# Nanobody design against a RelE/StbE family toxin

The target was a bacterial type II toxin-antitoxin system mRNA interferase toxin of the RelE/StbE family.

Target sequence: MTRVDLSPIKKELYKLPSFIILKLYRWIDGVEKDGIEEMRKIPGFHDEPLKGKRSGTRSIRLNRSYRAIYSEHSENDLEIICIEEVNKHEY

Starting nanobody, numbered sequentially rather than by an antibody scheme: EVQLVESGGGLVQAGGSLGLSCSASGLTSNFYSMGWYRQAPGKQREFVARIIVKDLAKYADTVKGRFTISRDNAKNTVYLQMNSLKPEDTAVYYCSSVDLNDNQYWGQGTLVTVSS

This is the structural model for those sequences.
Amino acid sequence: MTRVDLSPIKKELYKLPSFIILKLYRWIDGVEKDGIEEMRKIPGFHDEPLKGKRSGTRSIRLNRSYRAIYSEHSENDLEIICIEEVNKHEY
Amino acid sequence: EVQLVESGGGLVQAGGSLGLSCSASGLTSNFYSMGWYRQAPGKQREFVARIIVKDLAKYADTVKGRFTISRDNAKNTVYLQMNSLKPEDTAVYYCSSVDLNDNQYWGQGTLVTVSS
């Protein structure tokens, strides 16, 4: 069973554009229904591990400008995917 | 074709309550926001309230504590409960939706008149 935890970013959600929040929630729905392993197979999300200070976390691309950073935790057969940050990247 | 149809507008006494609803059809996914804007005569259209896929709602400061937005996903319908109405709430109320591609859609509007 997979659950997504939004607690770290809950207060920041209202600052994001509506369509970005919608895209994040679509990804969340997929993770809770199909699991993180199946969601990583979707190329459009560009799911990749992070290095350095953020080692142990992964990112997905919500669009060209926005990424979500998440971590994985296990507790008694429950997989918890924690959304740590949603950031706008400058390129 | 995306269509938004408002209902529930009418005449109400100051201090009273009124409920609006908006049905959505033609949206291509289950992921869209719903909301309300209003336009008083001679004024620009202004934001009132918005609800996104879950219980994430935002309100204009002028309506906080008096208005409540809610949604029934099974019916693709959004509701606006308006309490403690004031004459300055008199306006045409427009339903709005934003999809995953940031396209915005509008209803035809429903008139709310608050008499003193």

Nothing was tested at the bench; all structures and effects on binding are model predictions.

## CDR3 and the neighbouring loops

The variant p.Ile52Leu/p.Leu100Arg ranked far worse than the starting design. Binder Ile52 in CDR2 had rested against target Ser18, Ile21 and Leu22, and Leu100 in CDR3 against target Leu22, Lys23 and Arg26. The variant could not be placed reliably. Arginine may have been repelled by those basic residues, though neither swap was tested alone.

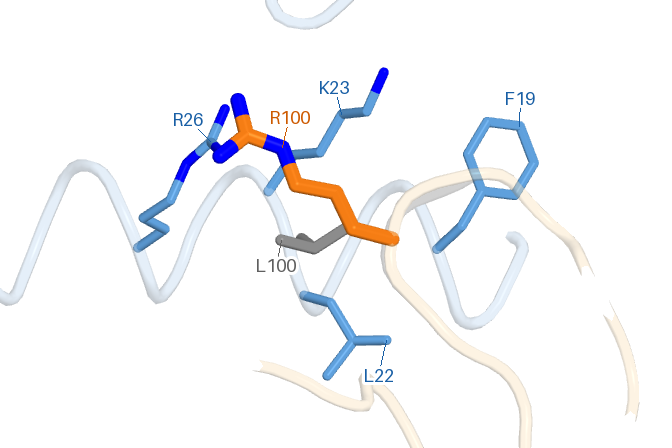
The p.Leu100Arg swap on the earlier pose, old side chain gray and new orange, with target Phe19, Leu22, Lys23 and Arg26 in blue. Dashes in these pictures mark polar contacts in a single prediction; a bond that most other predictions lack is treated as absent in the text.

With p.Tyr32Glu/p.Asp99Asn/p.Leu100Val, the design came out far behind the start in the prediction. Binder Tyr32 had only grazed target Leu22, and Asp99 target Phe19 and Leu22. Valine shortened the better-engaged side chain at 100, but without a dependable pose the cause stayed open.

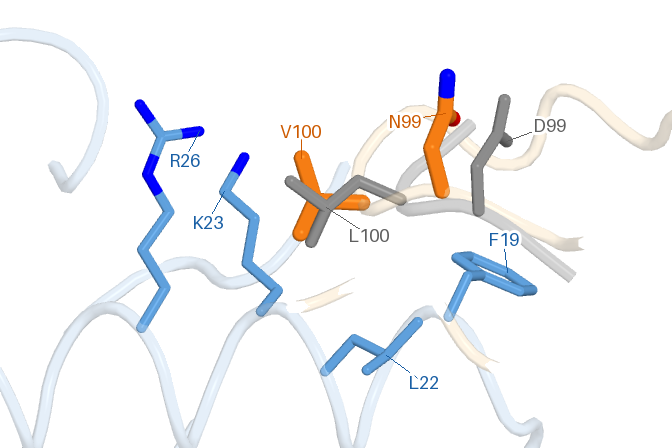
The p.Leu100Val/p.Asp99Asn swaps beside target Phe19, Leu22, Lys23 and Arg26.

The combination p.Phe31Tyr/p.Ser33Ala/p.Leu100Asp ranked better and became the current lead. Binder Phe31 had lain against target Tyr25, Arg26 and Asp29; tyrosine met Leu22, Arg26 and Asp29, adding a hydrogen bond to Asp29. Binder Asp100 kept target Leu22, gave up Lys23 and formed a salt bridge with Arg26. Position 33 still only brushed target Ser18 and Leu22. Giving charged target residues polar partners probably helped, though the credit could not be divided.

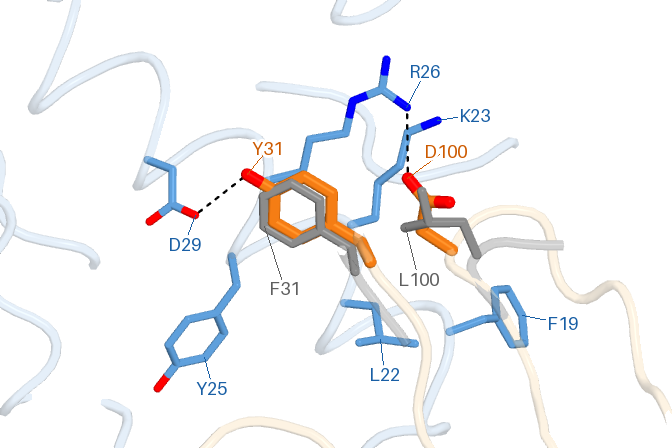
The p.Phe31Tyr/p.Leu100Asp swaps with target Phe19, Leu22, Lys23, Tyr25, Arg26 and Asp29.

The predicted effect of p.Tyr32Lys/p.Asn101Lys on this lead was negative. Position 32 kept its glancing contact with target Leu22, while 101 lost its faint one with target Lys23. Extra positive charge may have been unwelcome near target Lys23 and Arg26.

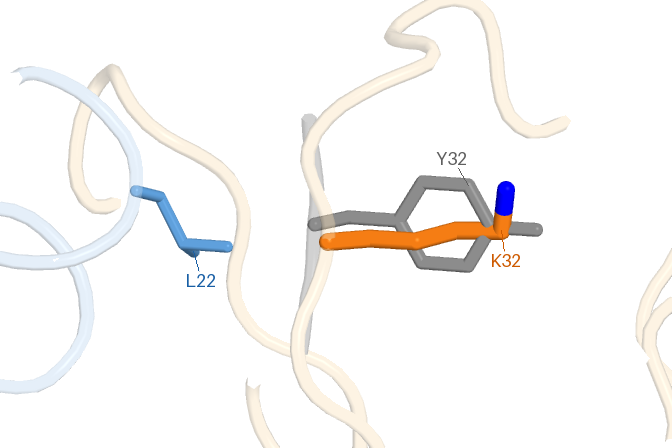
The p.Tyr32Lys swap beside target Leu22.

## CDR2 and CDR3 along the helical face

The pair p.Met34Leu/p.Ile52Thr was superior by the score and was carried forward. The smaller Thr52 kept target Leu22, released Ser18 and Ile21, and hydrogen-bonded to Tyr25. Binder Lys54 gained packing against target Tyr25 and a salt bridge to Asp29, and binder Arg50 replaced Lys58 in bonding to the target Tyr14 backbone. Threonine plausibly let CDR2 settle differently, although position 34, without lasting target contact before or after, may have acted indirectly.

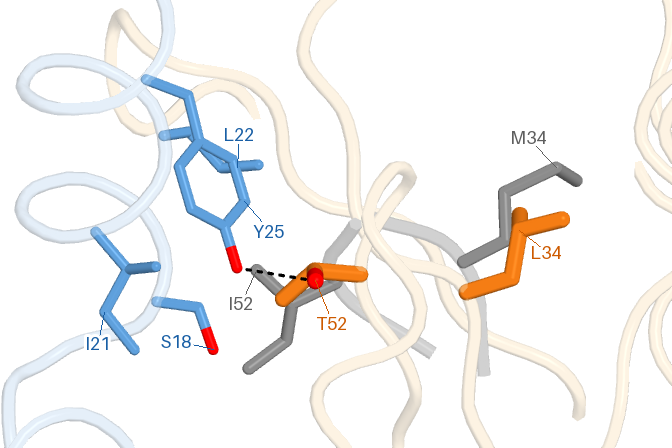
The p.Ile52Thr/p.Met34Leu swaps with target Ser18, Ile21, Leu22 and Tyr25.

The variant p.Tyr32Ile/p.Asp100Ile/p.Asp102Ile was predicted to weaken binding greatly, and no credible complex emerged. It removed binder Asp100's charge pairing with target Arg26 and replaced Asp102, which had leaned on target Phe19. Added hydrophobicity apparently did not make up for the lost acids.

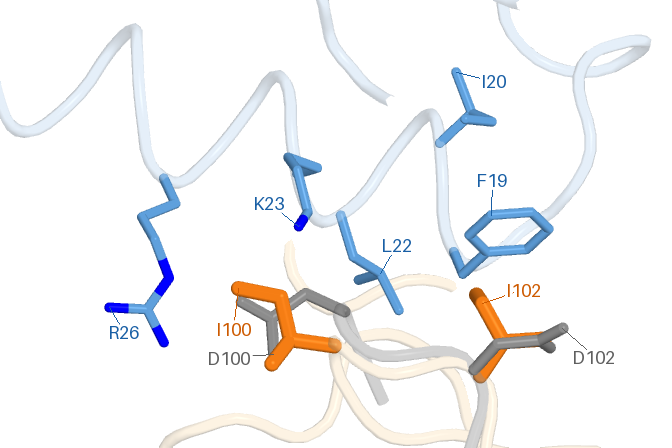
The p.Asp100Ile/p.Asp102Ile swaps on the earlier pose, with target Phe19, Ile20, Leu22, Lys23 and Arg26.

After p.Lys54Arg/p.Ala57Thr/p.Asn101Asp, the ranking was about the same, so the current lead stayed. Arg54 reproduced lysine's contacts with target Tyr25 and Asp29, and position 57 still skimmed target Tyr14. Binder Asp101 gained a salt bridge to target Lys23, perhaps offset by Thr52 and Lys58 losing their packing against target Leu22 and Tyr14, respectively.

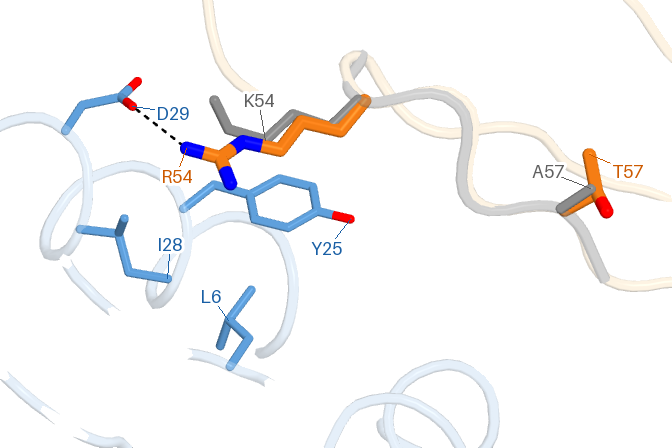
The p.Lys54Arg/p.Ala57Thr swaps with target Leu6, Tyr25, Ile28 and Asp29.

The related p.Lys54Arg/p.Asp99Asn/p.Asn101Asp was far inferior by the score and had no reliable binding geometry. The swaps at 54 and 101 had just been tolerated, and binder Asp99 had scarcely reached target Phe19 and Leu22, so the contacts did not explain the drop.

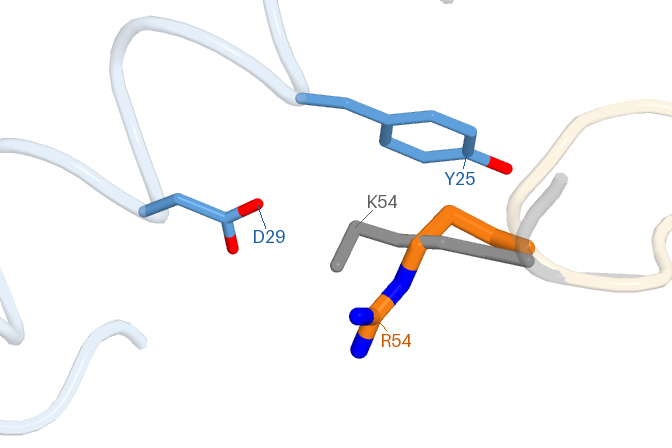
The p.Lys54Arg swap on the earlier pose, with target Tyr25 and Asp29.

The pair p.Lys54Arg/p.Asp99Asn came out roughly level with the current lead and was not kept. Arg54 held target Tyr25 and Asp29 as lysine had, and binder Asn99 remained peripheral. Since Asn99 and Asp101 had each been tolerated without the other, the preceding loss seemed to depend on their combination.

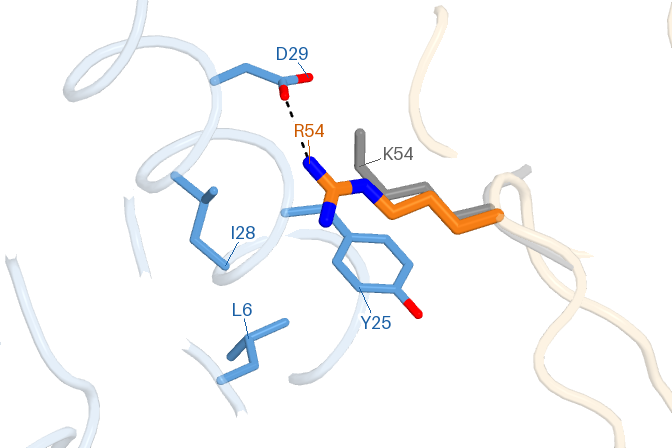
The p.Lys54Arg swap with target Leu6, Tyr25, Ile28 and Asp29.

For p.Leu56Phe/p.Asp100Pro/p.Asp102Glu, the predicted effect was strongly negative. Phe56 added target Tyr25 to leucine's contacts with Leu13, Tyr14 and Ile21, and binder Glu102 stayed on target Phe19. Pro100 lay against target Leu22, Lys23 and Arg26 but could form no salt bridge. Binder Tyr31 also lost target Tyr25, Arg50 its bond to the target Tyr14 backbone, and Lys54 its bridge to target Asp29. Broader packing seemed a poor trade for these polar links.

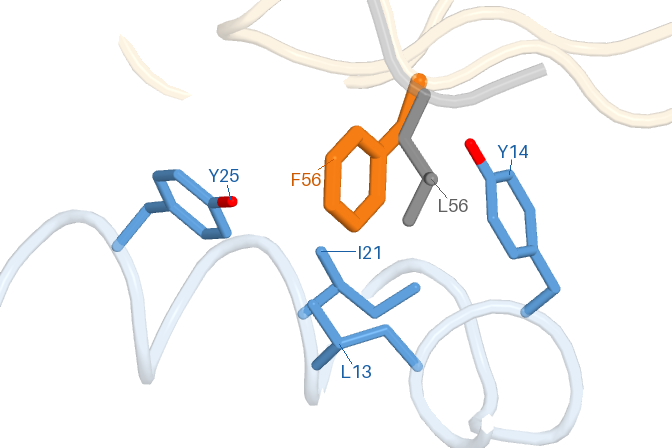
The p.Leu56Phe swap among target Leu13, Tyr14, Ile21 and Tyr25.

The variant p.Lys54Arg/p.Ala57Thr left predicted binding essentially unchanged, and the current lead stood. Arginine again preserved the contacts with target Tyr25 and Asp29, suggesting that either long, basic side chain suited the site. Thr57, like alanine, hardly met target Tyr14, and binder Thr52 slipped off target Leu22.

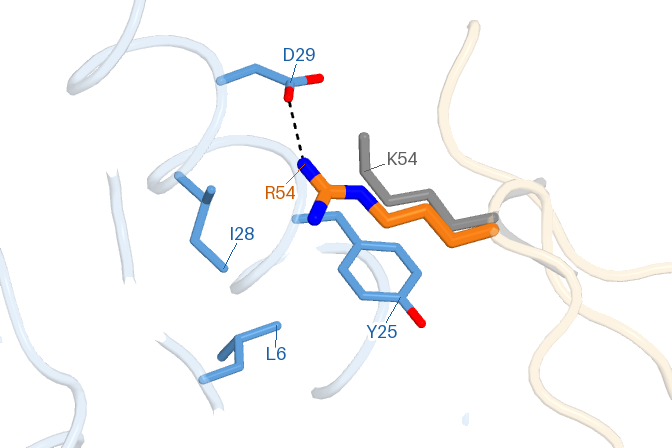
The p.Lys54Arg swap near target Leu6, Tyr25, Ile28 and Asp29.

With p.Val53Thr/p.Asp100Arg/p.Asn101Arg, the design ranked far worse, and its placement became uncertain. Binder Val53 had sat against target Tyr25, while Asp100 and Asn101 had faced target Arg26 and Lys23. Charge repulsion was a likely cause, though a more polar residue at 53 may have contributed.

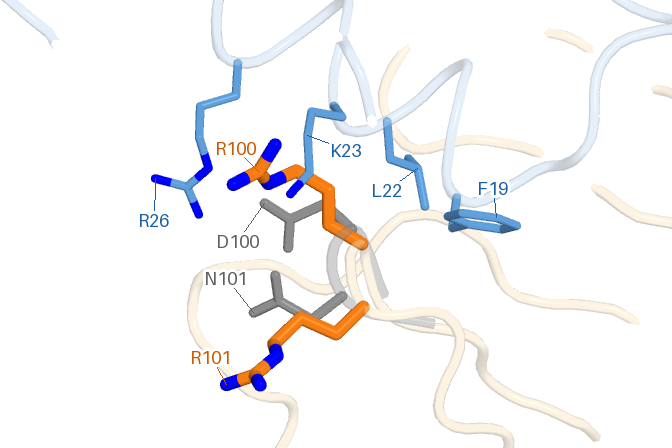
The p.Asp100Arg/p.Asn101Arg swaps on the earlier pose, with target Phe19, Leu22, Lys23 and Arg26.

## CDR1 and CDR2 around target Tyr14 and Tyr25

The set p.Tyr31Val/p.Arg50Phe/p.Asp102Val fell far behind in the prediction, with no trustworthy pose. The new side chains could not make Tyr31's hydrogen bond to target Asp29, or Arg50's to target Ser18 and the Tyr14 backbone. Those losses probably mattered, but could not be separated from the change opposite target Phe19.

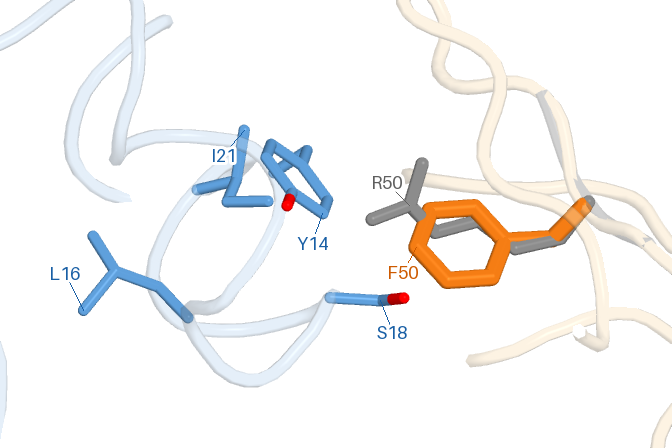
The p.Arg50Phe swap on the earlier pose, with target Tyr14, Leu16, Ser18 and Ile21.

The pair p.Tyr32Phe/p.Thr52Leu was much inferior by the score. Position 32 still just grazed target Leu22. Leu52 shifted onto target Ser18 and Ile21, giving up Leu22 and the hydrogen bond to Tyr25. Binder Val53 picked up target Leu22, but Arg50 and Leu56 lost their hold on target Tyr14. Both variants carrying Leu52 fared badly, suggesting that its shape displaced CDR2.

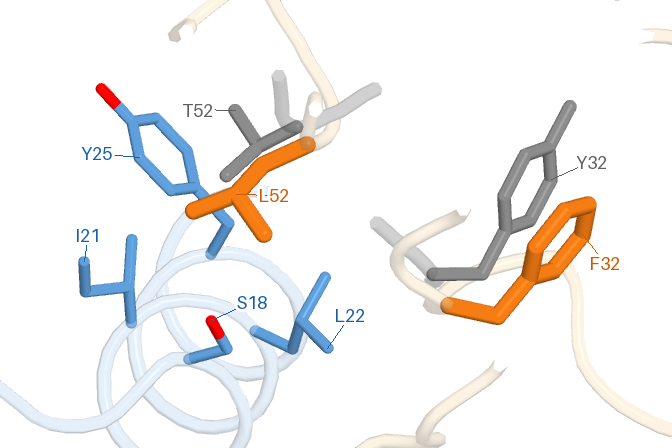
The p.Thr52Leu/p.Tyr32Phe swaps with target Ser18, Ile21, Leu22 and Tyr25.

Together, p.Ser29Gly/p.Tyr32Arg/p.Leu56Ile were predicted to weaken binding sharply, and the model found no convincing arrangement. Binder Ser29 had hydrogen-bonded to target Arg26, and Leu56 had covered target Leu13, Tyr14 and Ile21. The lost hydroxyl, added positive charge or altered branching could each have been responsible.

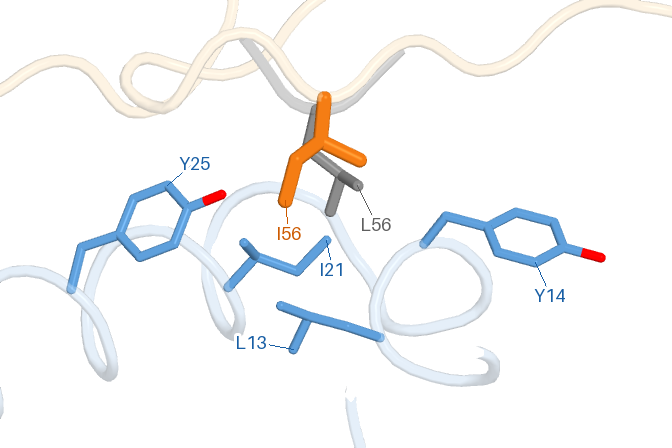
The p.Leu56Ile swap on the earlier pose, with target Leu13, Tyr14, Ile21 and Tyr25.

The CDR2 variant p.Val53Ile/p.Lys54Ser/p.Leu56Tyr ranked far worse and could not be positioned with confidence. Binder Val53 and Lys54 had both contacted target Tyr25. Serine could not keep the salt bridge to target Asp29, and larger residues at 53 and 56 may have crowded the interface.

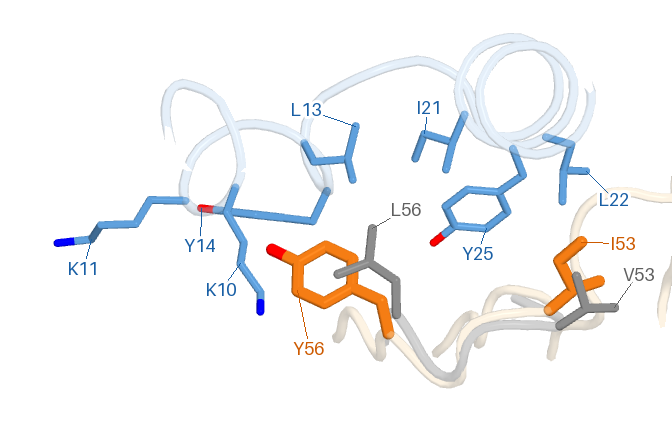
The p.Leu56Tyr/p.Val53Ile swaps on the earlier pose, with target Lys10, Lys11, Leu13, Tyr14, Ile21, Leu22 and Tyr25.

The combination p.Asn30Asp/p.Lys54Arg/p.Ala57Thr came out ahead in the prediction and became the current lead. Positions 54 and 57 kept their contacts, while binder Tyr31 lost target Leu22. Because p.Lys54Arg/p.Ala57Thr alone had been neutral, the gain pointed to Asp30, at least in this background. Neither residue at 30 touched the target consistently, so contacts did not explain it; longer-range attraction to basic target residues was one possibility.

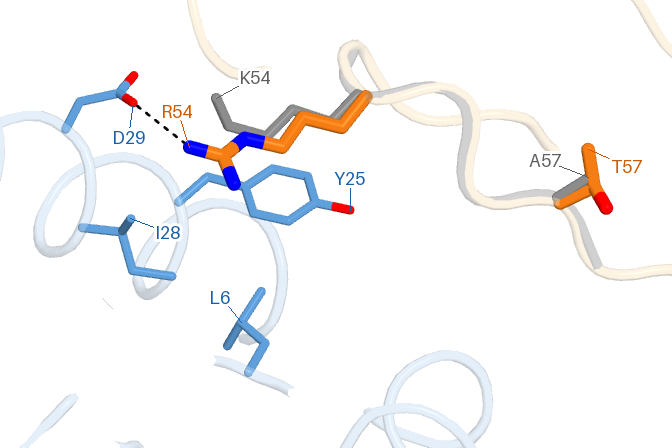
The p.Lys54Arg/p.Ala57Thr swaps near target Leu6, Tyr25, Ile28 and Asp29.

## The whole interface

That variant was the best overall and ranked far better than the start, with a confidently predicted interface. It carried p.Asn30Asp/p.Phe31Tyr/p.Ser33Ala/p.Met34Leu/p.Ile52Thr/p.Lys54Arg/p.Ala57Thr/p.Leu100Asp.

Final sequence: EVQLVESGGGLVQAGGSLGLSCSASGLTSDYYALGWYRQAPGKQREFVARITVRDLTKYADTVKGRFTISRDNAKNTVYLQMNSLKPEDTAVYYCSSVDDNDNQYWGQGTLVTVSS

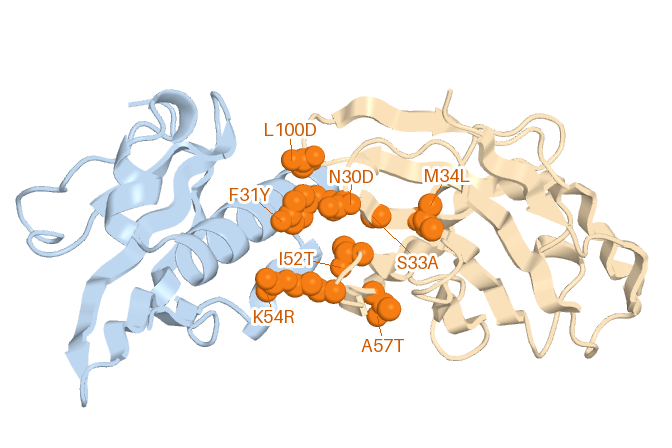
The final complex, target pale blue and binder pale orange, with side chains that differ from the start as orange spheres.

The predictions favored a binder that covered the target's helical face while supplying partners for its polar groups. In CDR1, that meant hydroxyl-bearing Ser29 and Tyr31 for target Arg26 and Asp29, with an acid at 30. In CDR2, it meant Arg50 for target Tyr14 and Ser18, a small polar Thr52 and a compact Val53 at target Tyr25, lysine or arginine at 54 for target Asp29, and Leu56 on target Leu13, Tyr14 and Ile21. In CDR3, Asp100 paired with target Arg26 and Asp102 rested on target Phe19.

The predictions disfavored added positive charge at binder positions 32, 100 and 101, leucine at 52, aromatic residues at 56, and trading salt bridges or hydrogen bonds for hydrophobic bulk. Because the swaps came in groups, these preferences were better supported as a pattern than at any single position.